Design review of an antibody Fv against a DUF1801 protein

The target is a DUF1801 domain-containing protein from Microbacteriaceae, or possibly one domain of it.

Target sequence: MSRGLAATTPEEYLAAAPADQALALRTVLGRLLDALPGAQTVISYGIIVVRVDGRAFVGLSAARTHCSLHLMSTVAAASLAEVLPEGRLVGATVHFSADAPLGPATVRTIVEARRHVLD

Starting Fv: VH: QVQLVQSGAEVKKPGSSVKVSCKASGGSVSKEANSWVRQAPGQGLEWMGWIVLLLGRDNYAQKFQGRVIITADESSNTAYMELNSLKSEDTAVYYCAKEEEDESASEEVTDYYYLDIWGQGTMVTVSS VL: DIVLTQTPLSLPVSLGDQASISCRSSQSLVYSDGETFFHWYLQKPGQSPKLLIYKVSNRASGVPDRFSGSGSGTDFTLKISRVEAEDLGVYFCSQTDGAGRTTFGAGTKLELK

The two are predicted to dock like this:
Amino acid sequence: MSRGLAATTPEEYLAAAPADQALALRTVLGRLLDALPGAQTVISYGIIVVRVDGRAFVGLSAARTHCSLHLMSTVAAASLAEVLPEGRLVGATVHFSADAPLGPATVRTIVEARRHVLD
Amino acid sequence: QVQLVQSGAEVKKPGSSVKVSCKASGGSVSKEANSWVRQAPGQGLEWMGWIVLLLGRDNYAQKFQGRVIITADESSNTAYMELNSLKSEDTAVYYCAKEEEDESASEEVTDYYYLDIWGQGTMVTVSS
Amino acid sequence: DIVLTQTPLSLPVSLGDQASISCRSSQSLVYSDGETFFHWYLQKPGQSPKLLIYKVSNRASGVPDRFSGSGSGTDFTLKISRVEAEDLGVYFCSQTDGAGRTTFGAGTKLELK
């Protein structure tokens, strides 16, 4: 999906994704934006990227068989390794299925881990 | 100071392959895009592709899709560009390049795509 | 693909002159967050390219203030207020799209008359 396809906005990206993955990604994106007032979303690296204060914070993508939340930080990945309540951490990416979007508590945990790196 | 040091010049025959290495020091190959740009003699710059290990993502210019493979090895802190099925028009200087790490965000991916740190270039000559 | 057209391709100058180089994009480079990933590079003879200006108008580290970048949307300009010998070489504009695909202009050779 995200290997340089023509999406130039998050809305175009989601419209091109499989419907179930698009719904899950919209759900998680909404939860991220609720936790990050003033954050913006863009397409960067061919995926949805949430920016905080002009800096890349996390990414979201539709993979072939799952959705991904990219932490975009080795420090955040290390801090989440033993405490992540949902999803499966692979490197610095949290995998989740379209039928199990990351819940609000999990998103808050991820946001806290990423905010700590910024400090 | 981040530095990128590339492998030495190569002379290749048409139909063969070349693999150019790019070793980083003072920085990491895993966080920013490891980009490759080439310049044929007397010509301009041509972007070939990149890899971002931390994101598990790569991207290639359509012209090179299917012929180029860009990889990186975190343990040796080295990126590689392999170009297959070489032709005489592939004769060029090949550069690796990356964005310099922001010290305040040194463990994070950046996404501004400017290429601040360049390797010295590797001349690849393809001749019969 | 986005095409960048530089003008002029060759710019003869005397030392101390002002110089101005234009780069035009085939489509707007403004992202939804207002950012523009447009950059200028200088390649001196026998050297690797060097970043000069990033994100339209920001000078890279160590770049003198006689260099300035400006523009928006599709039209961008690099200006040198007083050309010095170390400024001679080929200037390239560059853009990167949301997929991470980069294109370069063809280059402008700044050379002595």

The site includes the strands and connecting loop from V42 to I47, a stretch from H70 to V75, and the arginines R51, R55 and R114. The starting Fv meets it mainly through CDR-H2 and CDR-H3. Binder residues carry H: or L: for the heavy or light chain, and target residues have no prefix. Numbering is sequential along each chain. All structures and effects on binding described here are computed predictions, not measurements.

The first mutant is L:G98H in CDR-L3, where the glycine makes backbone-to-backbone hydrogen bonds with Y45 and G46. Carrying it, the binder is predicted to attach more firmly. The histidine keeps both bonds and packs against T8 and I43, probably using surface that glycine cannot reach. This mutant becomes the parent, the best design so far, on which further substitutions are made.

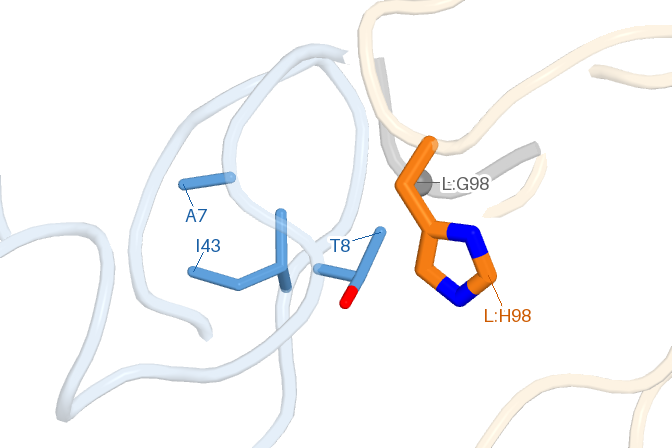
L:G98H, with the old residue gray, the new one orange, and target residues A7, T8 and I43 blue. Here and below, any dashes link polar atoms that lie close in one sampled model; a bond that most other predictions lack is treated as absent in the text.

L:H98M replaces that histidine, with its contacts to T8 and I43. Predicted binding is diminished, and the parent stays. Methionine retains I43 and the G46 bond but loses T8 and the Y45 bond, suggesting that the ring fits here better than a flexible chain.

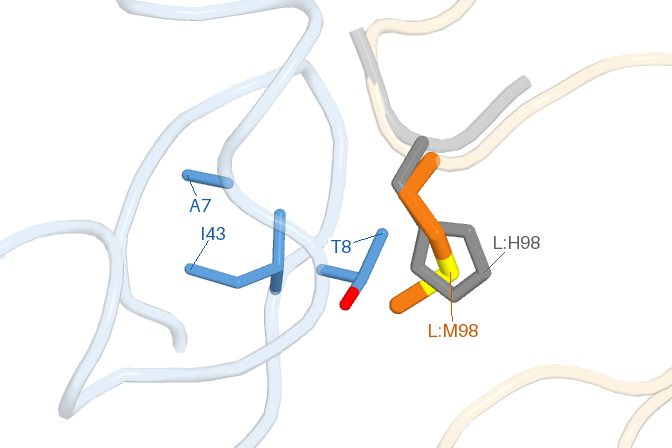
L:H98M beside target residues A7, T8 and I43.

H:R57T shortens a CDR-H2 arginine that hydrogen-bonds to the Y45 backbone and lies against I47. When you put it into the binder, predicted affinity falls. Threonine keeps the hydrogen bond but misses I47, and L:H98 loses its bond to Y45. H:L55 picks up I47, apparently without making up for the arginine's reach.

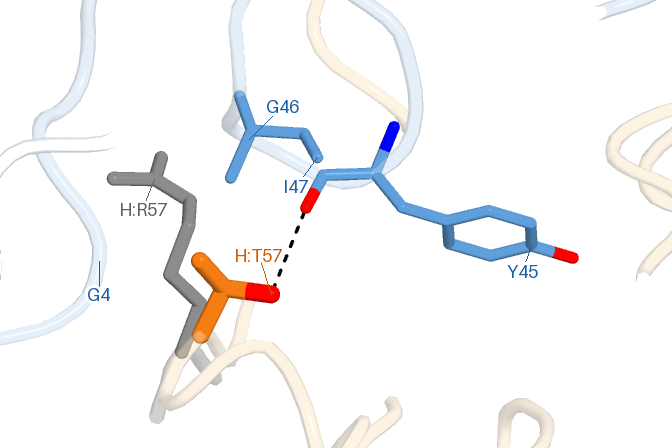
H:R57T near target residues Y45, G46 and I47, with the old binder laid onto the new pose.

H:V52E puts an acid in place of a CDR-H2 valine resting on Y45. With it, the modelled hold on the target loosens greatly. The mutant cannot be placed reliably, so there are no new contacts to read. The cost of burying a charge beside the tyrosine ring is a plausible cause.

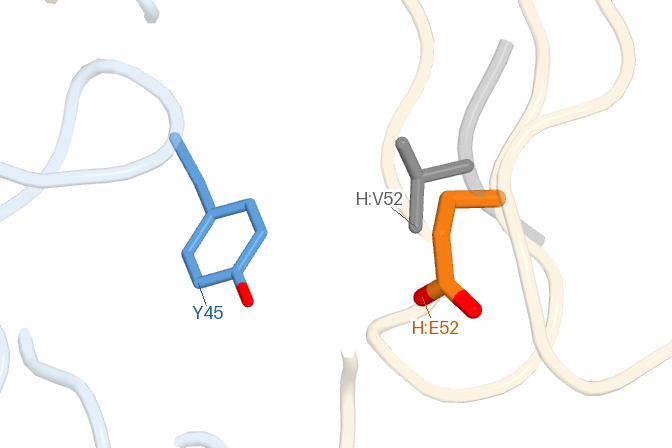
H:V52E with target residue Y45.

H:R57D reverses the charge of the arginine that meets I47 and the Y45 backbone. It is predicted to be strongly unfavorable for binding. Again the pose is too uncertain to interpret. Aspartate fares worse than threonine, which suggests that negative charge adds to the cost of shortening.

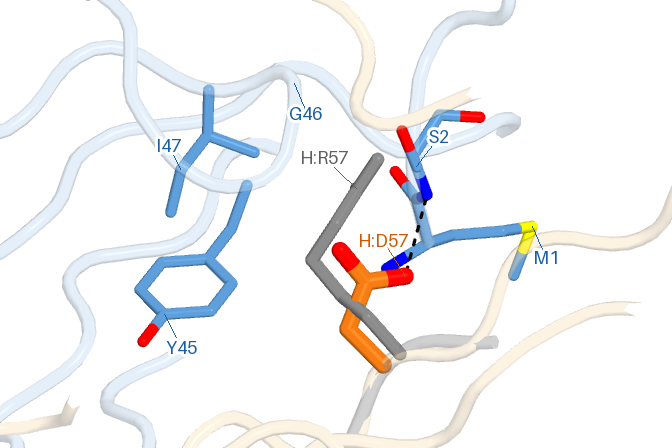
H:R57D with target residues S2, Y45, G46 and I47.

H:R57S puts a small neutral residue at the same spot by Y45 and I47. Under it, computed affinity goes down, so arginine stays. Serine only grazes Y45. Although H:L55 gains I47 and a backbone hydrogen bond to H70, the loss of the long side chain seems to outweigh both.

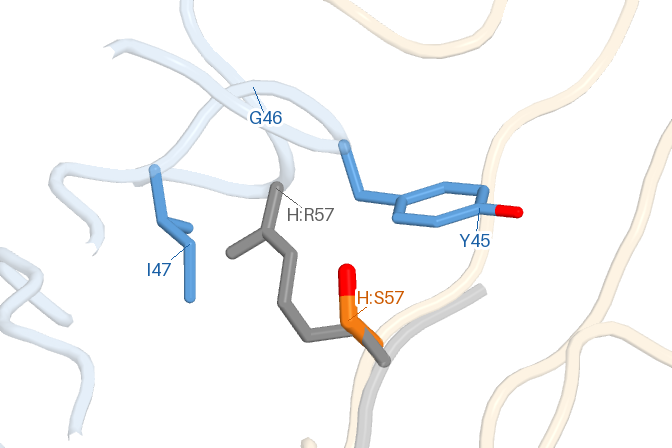
H:R57S beside target residues Y45, G46 and I47.

H:Y112Q changes a CDR-H3 tyrosine that, in the parent, touches Y45 and bonds to it through its own backbone. Carrying it, the binder is expected to attach with about equal firmness, and the substitution is not kept. Glutamine merely brushes G54, so the tyrosine's contacts appear dispensable in this parent.

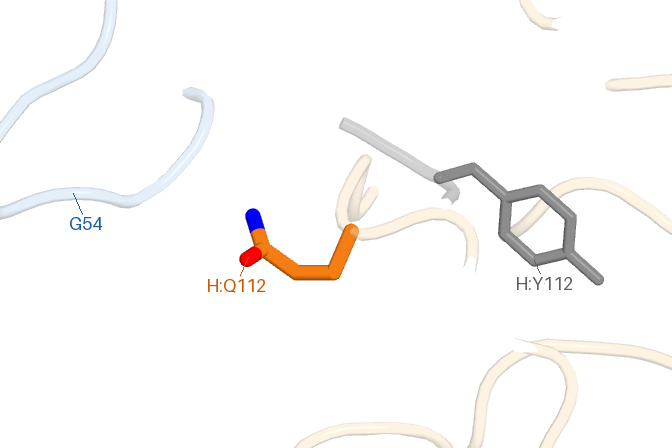
H:Y112Q near target residue G54, with the old binder laid onto the new pose.

H:V109F enlarges a CDR-H3 valine whose only partner in the parent is Y45. Predicted binding is greatly enhanced, and this mutant becomes the parent. Phenylalanine spans Y45, A56 and M72, while H:L54 gains S73 and H:L55 gains I47. The ring probably fills a hydrophobic space between parts of the site that valine is too small to bridge.

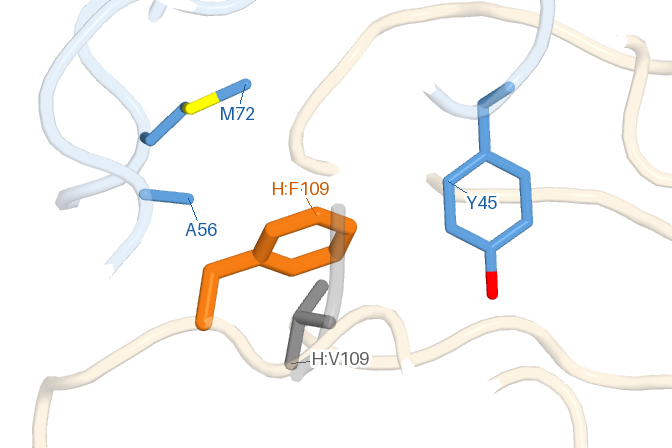
H:V109F among target residues Y45, A56 and M72, with the old binder laid onto the new pose.

H:W50V shrinks a CDR-H2 tryptophan lying against Y45. When you put it in, predicted affinity falls sharply. Valine scarcely reaches Y45, and new contacts from H:E107 and H:E108, including a salt bridge to R114, do not rescue the mutant. The broad indole likely gives Y45 cover that a small hydrophobic group cannot.

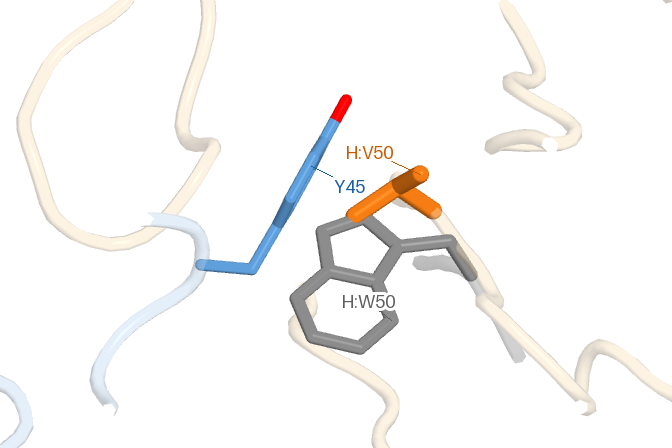
H:W50V beside target residue Y45.

H:V52F+H:Y113K+L:T102H changes three residues. The valine touches Y45, the CDR-H3 tyrosine packs against and hydrogen-bonds with both S44 and Y45, and the CDR-L3 threonine has no consistent partner. With these substitutions, the modelled hold tightens, and all three pass into the parent. H:F52 rests on Y45, H:K113 keeps the S44 bond and Y45 packing, and L:H102 still has no regular contact. H:L55 leaves Y45, and the bonds from H:57 and H:113 to its backbone disappear. Another aromatic ring against Y45 may help, but no single substitution can be credited.

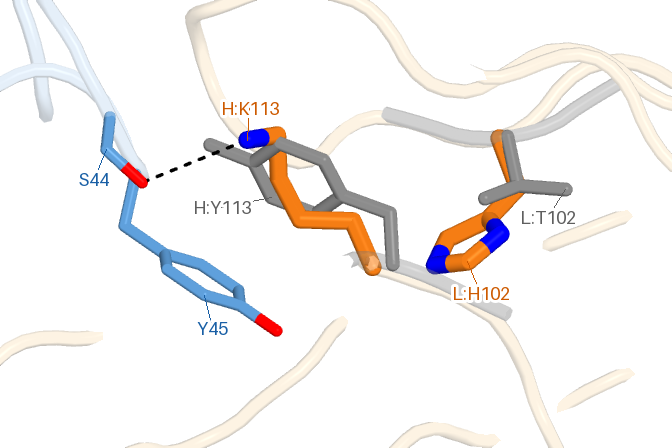
H:Y113K and L:T102H with target residues S44 and Y45.

H:F52V+H:L55F+H:F109L alters the ring on Y45, the leucine against I47, H70 and M72, and the ring spanning Y45, A56 and M72. The combination is predicted to be strongly unfavorable. H:F55 keeps its packing partners and adds Y45, but H:V52 hardly meets Y45, H:L109 retains only M72, and H:A33 loses Y45. Poorer enclosure of that tyrosine is a likely cause, though the three effects cannot be separated.

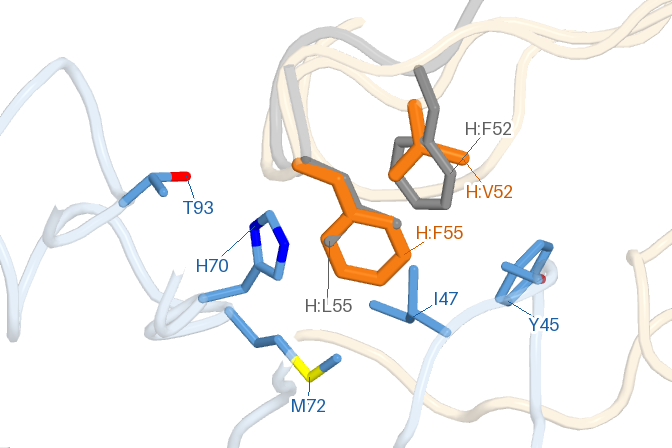
H:L55F and H:F52V among target residues Y45, I47, H70 and M72.

H:T110S trims a CDR-H3 residue with no persistent target contact in the parent. Under it, computed affinity holds roughly steady, and threonine stays. Serine skims Y45. Elsewhere H:D102 gains a salt bridge to R55 and nearby glutamates add packing, while H:L55 loses its bond to H70. These shifts may cancel or simply matter little.

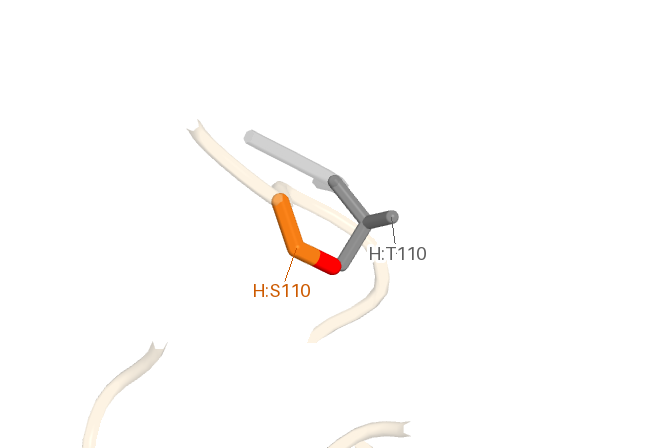
H:T110S, with no target residue close enough to draw.

H:K113S removes the lysine that bonds to S44 and leans on Y45. Carrying it, the binder is predicted to attach about as firmly, and the parent is retained. Serine both touches and hydrogen-bonds to Y45, which may offset the loss of the S44 bonds from this position and from H:D111. A positive charge seems unnecessary here.

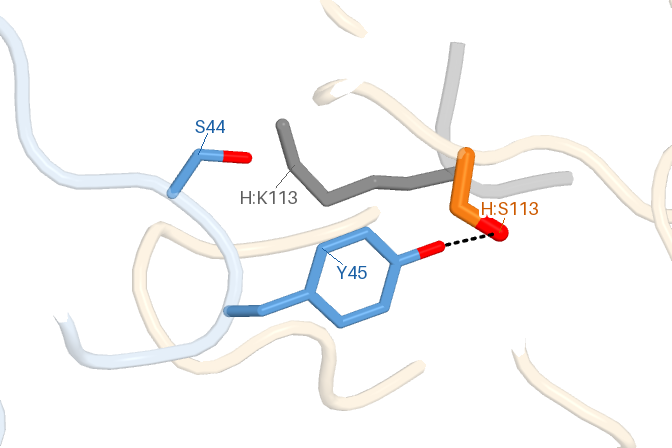
H:K113S beside target residues S44 and Y45.

H:R57S returns in the current parent, where the arginine bonds to S2 and lies against I47. Predicted binding is greatly diminished. Serine finds no lasting partner, and the hydrogen bonds from H:L55 to H70 and from H:E99 to Y45 also vanish. The arginine may therefore help seat other residues as well as making its own contacts.

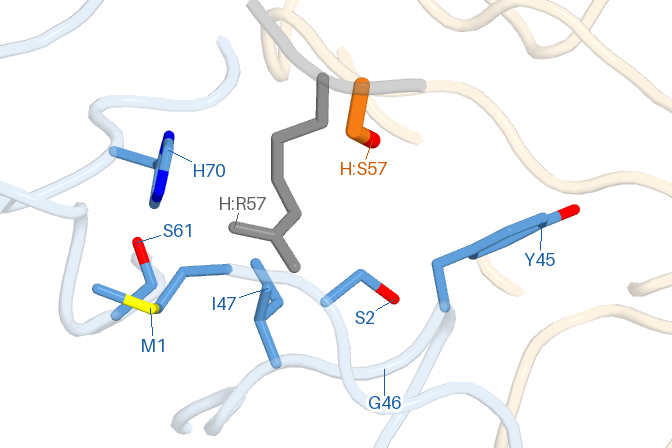
H:R57S with target residues S2, Y45, I47 and H70.

H:L54Q+H:F109L+L:A99S changes a leucine on M72, the phenylalanine across Y45, A56 and M72, and an alanine at the edge of Y45 and G46. When you put these in, predicted affinity falls steeply. Glutamine and serine make only glancing contacts, H:L109 has no stable partner, and H:K113 loses its Y45 packing. Reduced hydrophobic contact around M72 and Y45 is a plausible explanation. Both mutants containing H:F109L fare much worse, but neither isolates it.

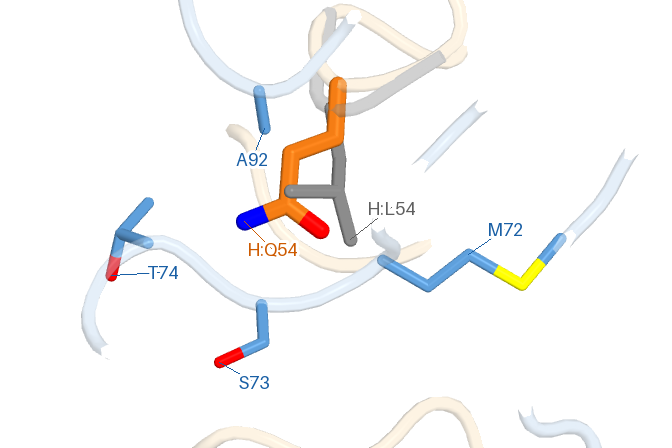
H:L54Q beside target residues M72, S73, T74 and A92.

L:G100S adds a side chain to a CDR-L3 glycine that just reaches Y45. With it, the modelled hold loosens. Serine packs against Y45 and bonds to its backbone, while H:K113 loses its packing there. Crowding is possible, but the contacts do not clearly explain the result.

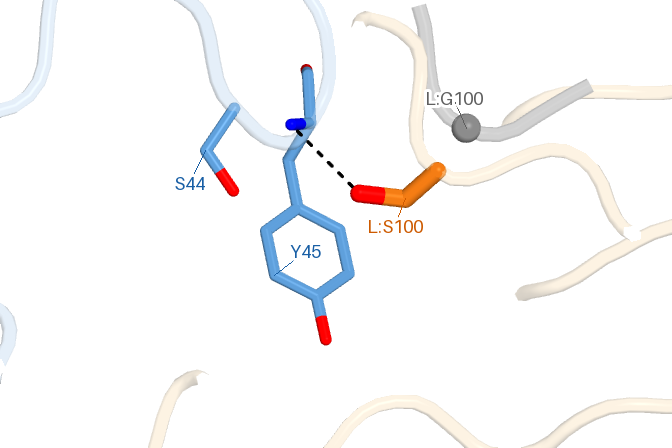
L:G100S beside target residues S44 and Y45.

H:R57N puts a short amide in place of the arginine that reaches S2 and I47. It is predicted to be strongly unfavorable for binding. Asparagine loses both partners and makes only faint contact with Y45, and a new salt bridge from H:D102 to R55 does not compensate. As with every replacement here, lost length, lost positive charge or both could be responsible.

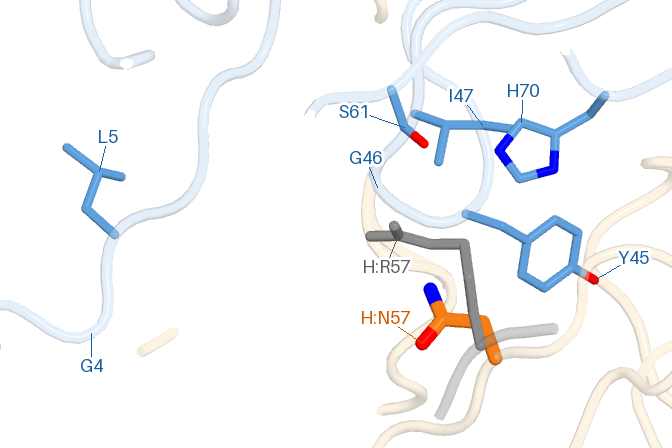
H:R57N with target residues Y45, G46, I47 and H70.

The best design overall is L:G98H+H:V109F+H:V52F+H:Y113K+L:T102H. It is predicted to bind far better than the starting Fv, and its interface is modelled with confidence.

Final Fv: VH: QVQLVQSGAEVKKPGSSVKVSCKASGGSVSKEANSWVRQAPGQGLEWMGWIFLLLGRDNYAQKFQGRVIITADESSNTAYMELNSLKSEDTAVYYCAKEEEDESASEEFTDYKYLDIWGQGTMVTVSS VL: DIVLTQTPLSLPVSLGDQASISCRSSQSLVYSDGETFFHWYLQKPGQSPKLLIYKVSNRASGVPDRFSGSGSGTDFTLKISRVEAEDLGVYFCSQTDHAGRHTFGAGTKLELK

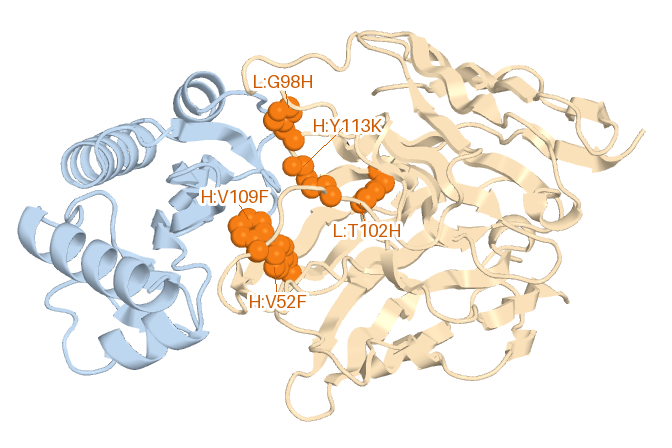
The whole final complex, with the target pale blue, the binder pale orange, and side chains that differ from the start as orange spheres.

The predictions favor a binder that surrounds Y45 with large aromatic side chains. Tryptophan at H:50 and phenylalanine at H:109 have the clearest support, the latter also reaching A56 and M72. Phenylalanine at H:52 fits this picture, as do the leucines at H:54 and H:55 over M72, although the evidence for these comes only from combined substitutions. Around this core, the predictions favor arginine at H:57, long enough to reach I47 and S2, and histidine at L:98, which packs against T8 and I43 while its backbone pairs with Y45 and G46. The acids H:E108 and H:D111 complement R55 and R51, but their contribution is untested.

H:110, H:112 and H:113 each tolerate the polar replacement tried singly. The predictions argue against an acid at H:52 or H:57, a shorter residue at H:57, valine at H:50, methionine at L:98 and serine in place of glycine at L:100. They also favor preserving the core over adding salt bridges to the target's arginines, which do not restore predicted affinity when H:W50 or H:R57 is lost.